# Substitutions in a nanobody directed at PilZ

The target was the pilus assembly protein PilZ from Sphingomonadaceae, possibly a single domain of it, and the binder was a 118-residue nanobody.

Target sequence: MGREALNQRDNRRAMRLDVRLAAGLREPGSSQRFDVDVIDLSVVGFRCETSFTLVTGSAVFVTIPGLGPLECTVAWRRGYIYGCEFDRPLHNAVFDHIAAQHRKL

Starting nanobody: EVQLQASGGGLVQPGGSLRLSCAASGITVSTYGMSWYRQAPGKQREVVATINIAGSTTYQDSVEGRFTISRDMAKNTVYLQMNSLKPEDTAVYFCNAFLWGFDEYDYWGQGTQVTVSS

Computed backbone of the complex, before any changes:
Amino acid sequence: MGREALNQRDNRRAMRLDVRLAAGLREPGSSQRFDVDVIDLSVVGFRCETSFTLVTGSAVFVTIPGLGPLECTVAWRRGYIYGCEFDRPLHNAVFDHIAAQHRKL
Amino acid sequence: EVQLQASGGGLVQPGGSLRLSCAASGITVSTYGMSWYRQAPGKQREVVATINIAGSTTYQDSVEGRFTISRDMAKNTVYLQMNSLKPEDTAVYFCNAFLWGFDEYDYWGQGTQVTVSS
Repeated sequence: MGREALNQRDNRRAMRLDVRLAAGLREPGSSQRFDVDVIDLSVVGFRCETSFTLVTGSAVFVTIPGLGPLECTVAWRRGYIYGCEFDRPLHNAVFDHIAAQHRKL
Repeated sequence: EVQLQASGGGLVQPGGSLRLSCAASGITVSTYGMSWYRQAPGKQREVVATINIAGSTTYQDSVEGRFTISRDMAKNTVYLQMNSLKPEDTAVYFCNAFLWGFDEYDYWGQGTQVTVSS
């Protein structure tokens, strides 16, 4: 079986927005923030760069400017780049708001 | 080598139930997003249900409330419980493992046929 055409509800194929956003990650119940640079974003997740060590599988909150804290899980790591999943996909209106505010590169 | 072994398909009457199983080897199901897709004759393959790494689930509108995706970490297996089956659920069902944003971890199982007929 191959990677045949997927329908529009396949969140893995959701539109990715290239960005450079300063954001903070924070463990639940902690006031300590880890500074990260978000380098792309979709309704299901984001990639970020940081020199801080994040533990794959751990739960964190991401704070993106203009939004409240969003629950996510650190999914994978490659060097200084991490992939994180939102625990619940962003509503399309939230994603569209971010795209309108941050795609001005 | 990563293998996903889907099973549990069969012939059922409308209103019946089936549970599909996807036994994984070579990966741990809790560290991947896991999905069930289906493909009916003459139609494009479509995602039916997904459980992400955090355990959050999403469903296609036509199956929400009737289908439940779950995983059993001890058996390294993902399930699709299908209740209140309808003729339009007839399809080959496939399981898939993926990591968002990282295409090299996109694995597919062989399909299992589900047929809902009176």

In the starting design, CDR2 lay against target A75, E85 and D87. In CDR3, W100 rested on target R16, S42 and V44 through R47, while L99 and F102 touched target W76. Nanobody N96, F98 and D106 gathered around target R12, and framework Y37 and V47 met target D10.

All structures and binding effects described here were computed, and none was measured at the bench. Numbering is sequential along each chain and follows no antibody convention. Each mutant was compared with the parent sequence, meaning the best design up to that point.

## 1. I53A

Predicted affinity was lower with I53A. In CDR2, I53 had packed against target A75 and hydrogen-bonded through its backbone to target E85. The mutant could not be placed reliably. Alanine retains the backbone groups, so the missing hydrophobic bulk was the likelier cause.

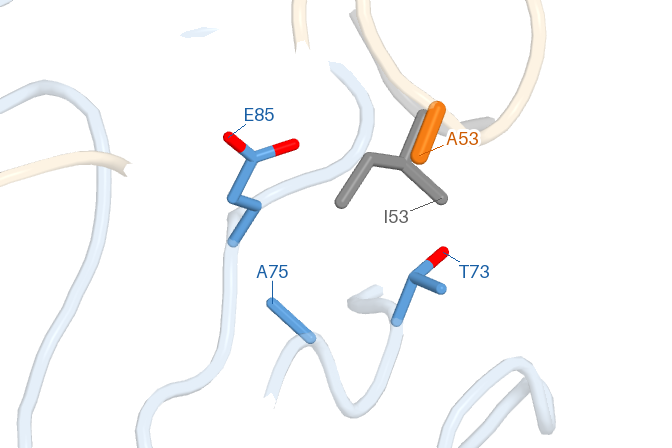
I53A laid onto the parent's pose near target T73, A75 and E85, with the old side chain gray, the new one orange and target residues blue. Dashes in these pictures mark polar contacts in a single prediction; some don't hold up in repeat predictions, and the text doesn't count them.

## 2. G101Q

The CDR3 substitution G101Q was predicted to be damaging. G101 had only grazed target R16 and W76, and the mutant's position was uncertain. Glycine may have supplied a backbone shape or clearance that glutamine could not.

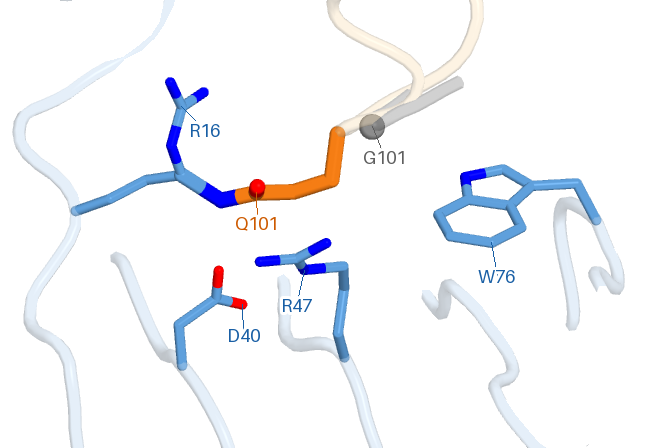
G101Q with target R16, D40, R47 and W76.

## 3. I53T+T58G+D106G

Together, I53T+T58G+D106G had a negative predicted effect. They made the side chain facing target A75 smaller and more polar, removed a CDR2 threonine that brushed target P89, and deleted the CDR3 carboxylate paired with target R12. No dependable complex emerged, and the blame could not be divided.

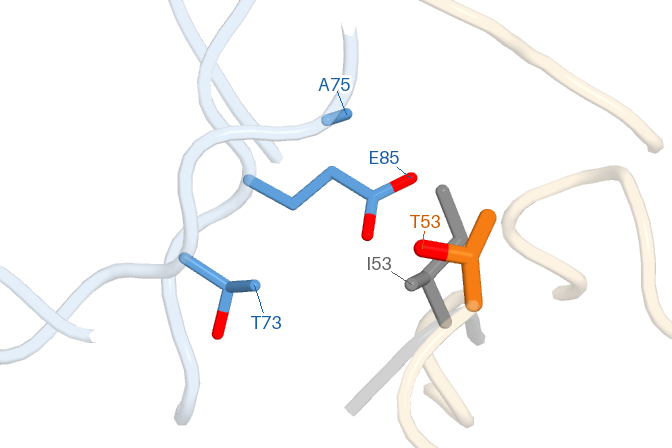
I53T with target T73, A75 and E85.

## 4. N52D

N52D lowered predicted affinity. The CDR2 asparagine had lain against target E85 and hydrogen-bonded to the backbone of target D87. Although the mutant's placement was unresolved, aspartate would plausibly be repelled by these acidic neighbours, and it lacks asparagine's side-chain hydrogen-bond donor.

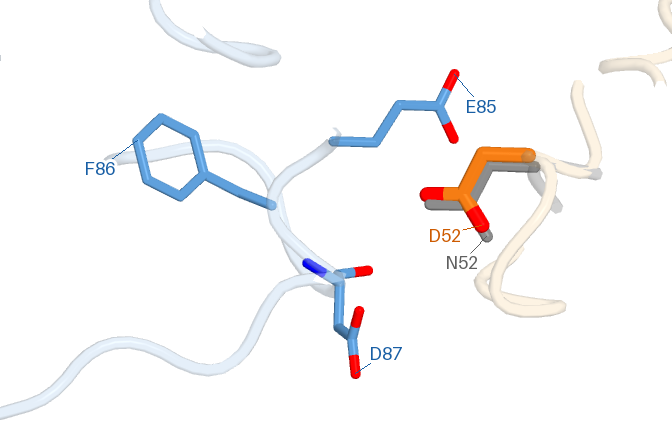
N52D laid onto the parent's pose beside target E85, F86 and D87.

## 5. L99R

For L99R, the predicted effect was negative. This CDR3 leucine had packed on target W76, whereas the mutant had no well-defined binding mode. A positive charge may have been a poor substitute for a compact hydrophobic group on this arginine-rich target.

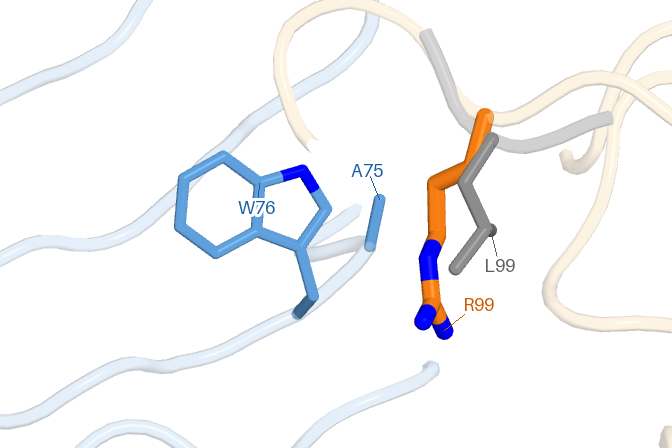
L99R with target A75 and W76.

## 6. N52Y+I53L+F102D

The combination N52Y+I53L+F102D was predicted to be advantageous and became the parent sequence. The nanobody shifted on the target. Y52 gave up asparagine's bond to the target D87 backbone but hydrogen-bonded to target N11 and packed on V44, E85 and P89. L53 kept isoleucine's contacts and added packing on target T73 and E85.

In CDR3, D102 still lay against target W76 and R78, now forming a salt bridge with R78, and Y105 also reached W76. Broader packing and charge pairing may both have helped, but no substitution could be credited individually.

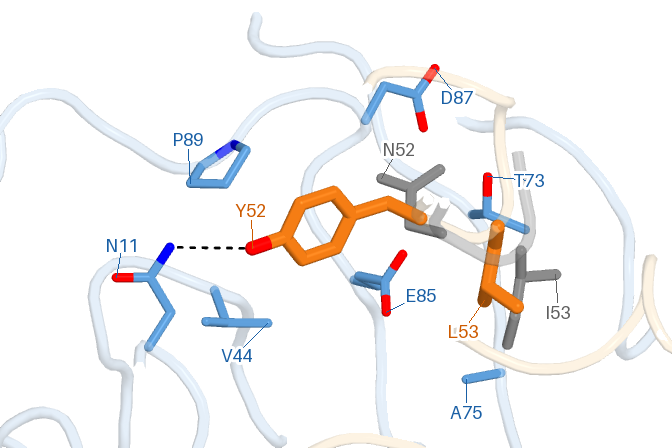
N52Y and I53L with target N11, V44, T73, A75, E85, D87 and P89.

## 7. Y52R+Y59L+L99F

Predicted affinity was much lower for Y52R+Y59L+L99F. The mutant exchanged the ring spanning target N11, E85 and P89 for a flexible cation and enlarged the residue against target W76. Nanobody Y59, in CDR2, had made no consistent contact. With three substitutions and no trustworthy complex, the cause remained open.

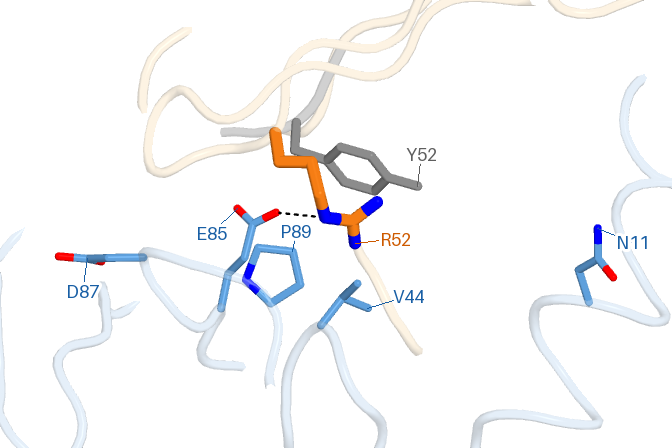
Y52R with target N11, V44, E85, D87 and P89.

## 8. Y52T

On its own, Y52T was predicted to be severely damaging. The mutant could not be positioned with confidence. Threonine retains a hydroxyl but is probably too short to reach target N11 or to cover V44, E85 and P89 as the ring had.

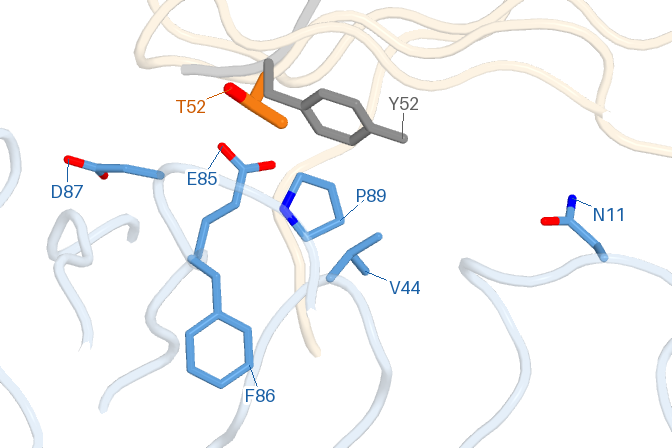
Y52T with target N11, V44, E85, F86, D87 and P89.

## 9. Y105Q

Y105Q was predicted to be tolerated, with essentially no change, and was not carried forward. The CDR3 tyrosine had packed on target W76, whereas glutamine merely skimmed target R78. Nanobody D102 stopped packing on R78, while nanobody D103 gained a salt bridge to target R16, perhaps offsetting the losses.

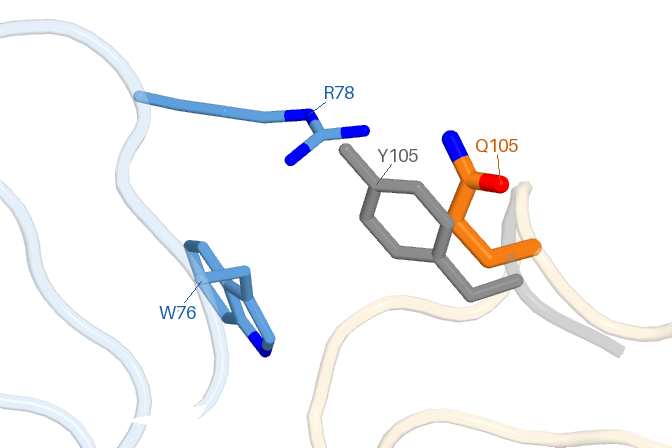
Y105Q with target W76 and R78.

## 10. T58I+N96D+G101A

A strongly negative effect was predicted for T58I+N96D+G101A. All three original residues had made only glancing target contacts: T58 with P89, N96 with R12, and G101 with R16, R47 and W76. Those contacts did not explain the loss, and the mutant's placement was unreliable. As with G101Q, removing the glycine may have disturbed CDR3, although the other substitutions could equally have been responsible.

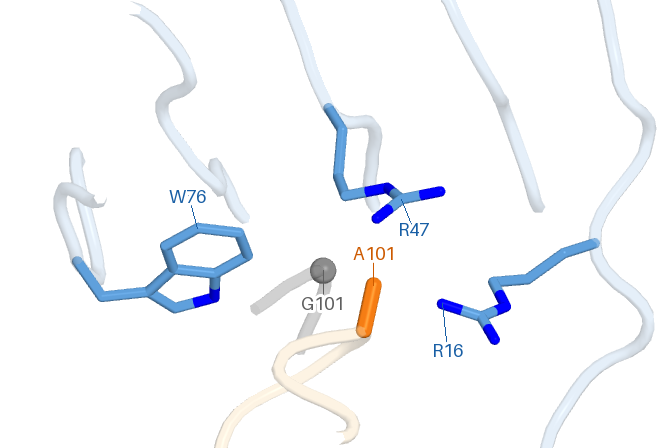
G101A with target R16, R47 and W76.

## 11. F98Y

F98Y raised predicted affinity and joined the parent sequence. Either ring packed against target R12 from CDR3, and the contact changes lay elsewhere. Nanobody S35 gained a hydrogen bond to R12, and W100 gained packing on target D40 and R47, while D102 and Y105 lost packing on target R78 and W76, respectively. The added hydroxyl may have suited these polar surroundings and helped the loop settle.

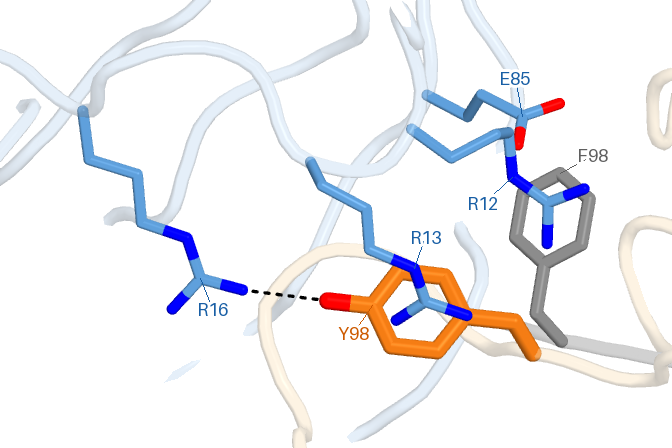
F98Y with target R12, R13, R16 and E85.

## 12. G33R+Y98R+W100F

The mutant G33R+Y98R+W100F had far lower predicted affinity. In the parent, the backbone of CDR1 G33 had hydrogen-bonded to target R12, and Y98 had packed on it. W100 had covered a broad patch and hydrogen-bonded to target S42. No convincing complex was obtained. Two new positive charges near R12, or a smaller ring lacking the indole NH, could each have contributed.

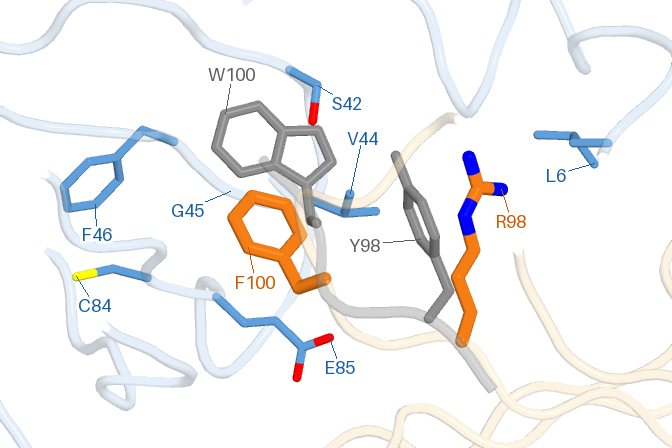
W100F and Y98R with target L6, S42, V44, G45, F46, C84 and E85.

## 13. Y52T

In the parent sequence now carrying Y98, Y52T again had a strongly negative predicted effect, and the mutant's position was again uncertain. Here Y52 had packed on target E85 and P89 without a steady bond to N11, suggesting that the ring's packing mattered in its own right.

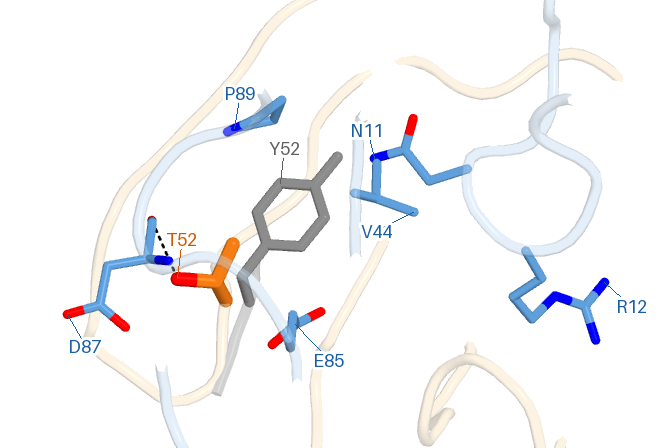
Y52T with target N11, R12, V44, E85, D87 and P89.

## 14. E104S

Predicted affinity was higher with E104S, which was retained. At this CDR3 position, a salt bridge to target R78 became a hydrogen bond. Nanobody Y105 returned to target W76, D106 switched its salt bridge from target R13 to R12, and S35 lost its bond to R12. With D102 already paired to R78, a small neutral partner may have let the acidic loop fit better.

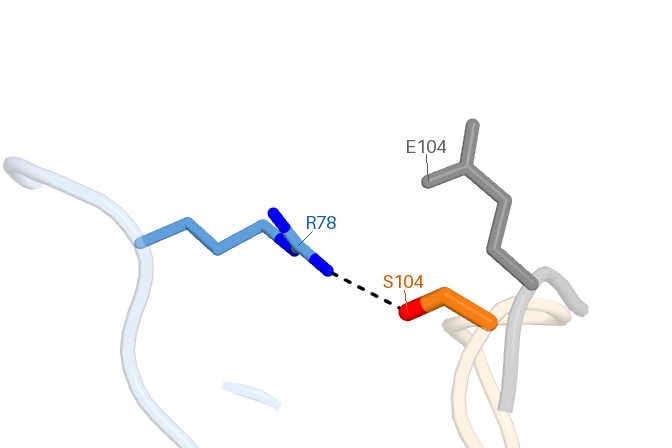
E104S with target R78.

## 15. A54L

A54L was predicted to be highly damaging. In CDR2, alanine had packed on target D87. Leucine kept that contact and reached target A59, E71 and C72, while nanobody S56 also packed on D87. These additions did not explain the decline, though the larger side chain may have crowded the site.

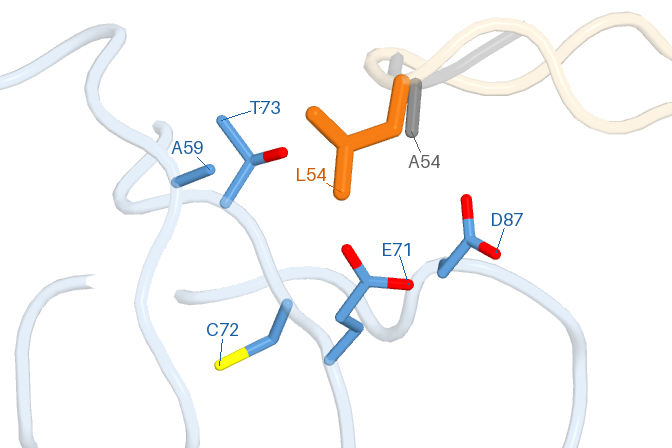
A54L with target A59, E71, C72, T73 and D87.

## 16. D102I

The predicted effect of D102I was negative. Isoleucine still packed on target W76 but lost both the packing and the salt bridge with target R78. Nanobody S104, Y105 and Y52 also lost contacts with target R78, W76 and N11, respectively. New bonds from nanobody G33 and S35 to target R12, and from D106 to target R13, apparently did not compensate. The carboxylate probably helped anchor CDR3.

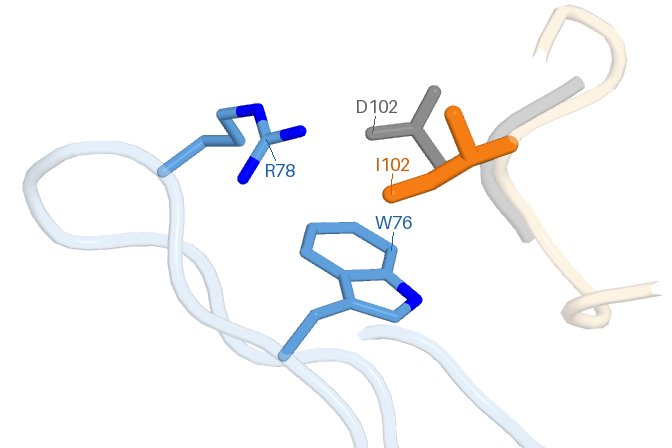
D102I with target W76 and R78.

## The resulting design

The best design was mutant 14, carrying N52Y+I53L+F98Y+F102D+E104S. Its predicted affinity was far higher than that of the starting nanobody, and its interface was modelled with confidence.

Final sequence: EVQLQASGGGLVQPGGSLRLSCAASGITVSTYGMSWYRQAPGKQREVVATIYLAGSTTYQDSVEGRFTISRDMAKNTVYLQMNSLKPEDTAVYFCNAYLWGDDSYDYWGQGTQVTVSS

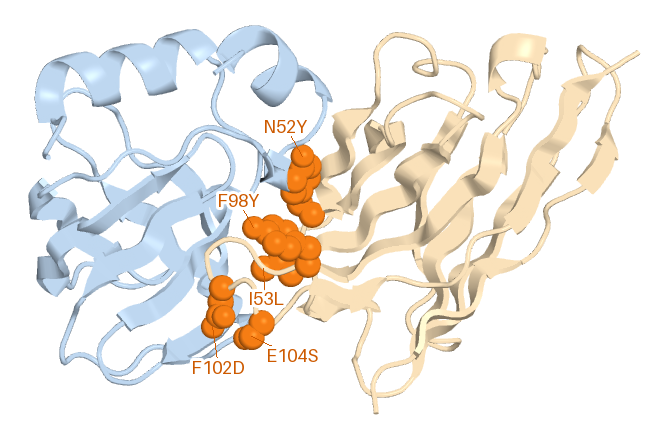
The whole final complex, with the target pale blue, the nanobody pale orange and side chains differing from the start as orange spheres.

## What the predictions favored

In CDR2, the predictions favored tyrosine at 52 against target N11, E85 and P89, a sizeable aliphatic residue at 53 against T73 and A75, and a small residue at 54 beside D87.

In CDR3, they favored tyrosine at 98, which in the final model packed on target R12 and hydrogen-bonded to R16, followed by leucine at 99 against W76 and glycine at 101. W100 made the broadest contact, although it was never replaced alone. Nanobody D102, D103 and D106 paired with target R78, R16 and R12, respectively, but serine was preferred to a further acid at 104. Position 105 accepted either tyrosine or glutamine.

The models argued against aspartate or threonine at 52, alanine at 53, bulk at 54 or 101, arginine at 99 and isoleucine at 102. Overall, they favored a nanobody offering close-fitting aromatic and aliphatic side chains, with selected carboxylates facing the target's arginines.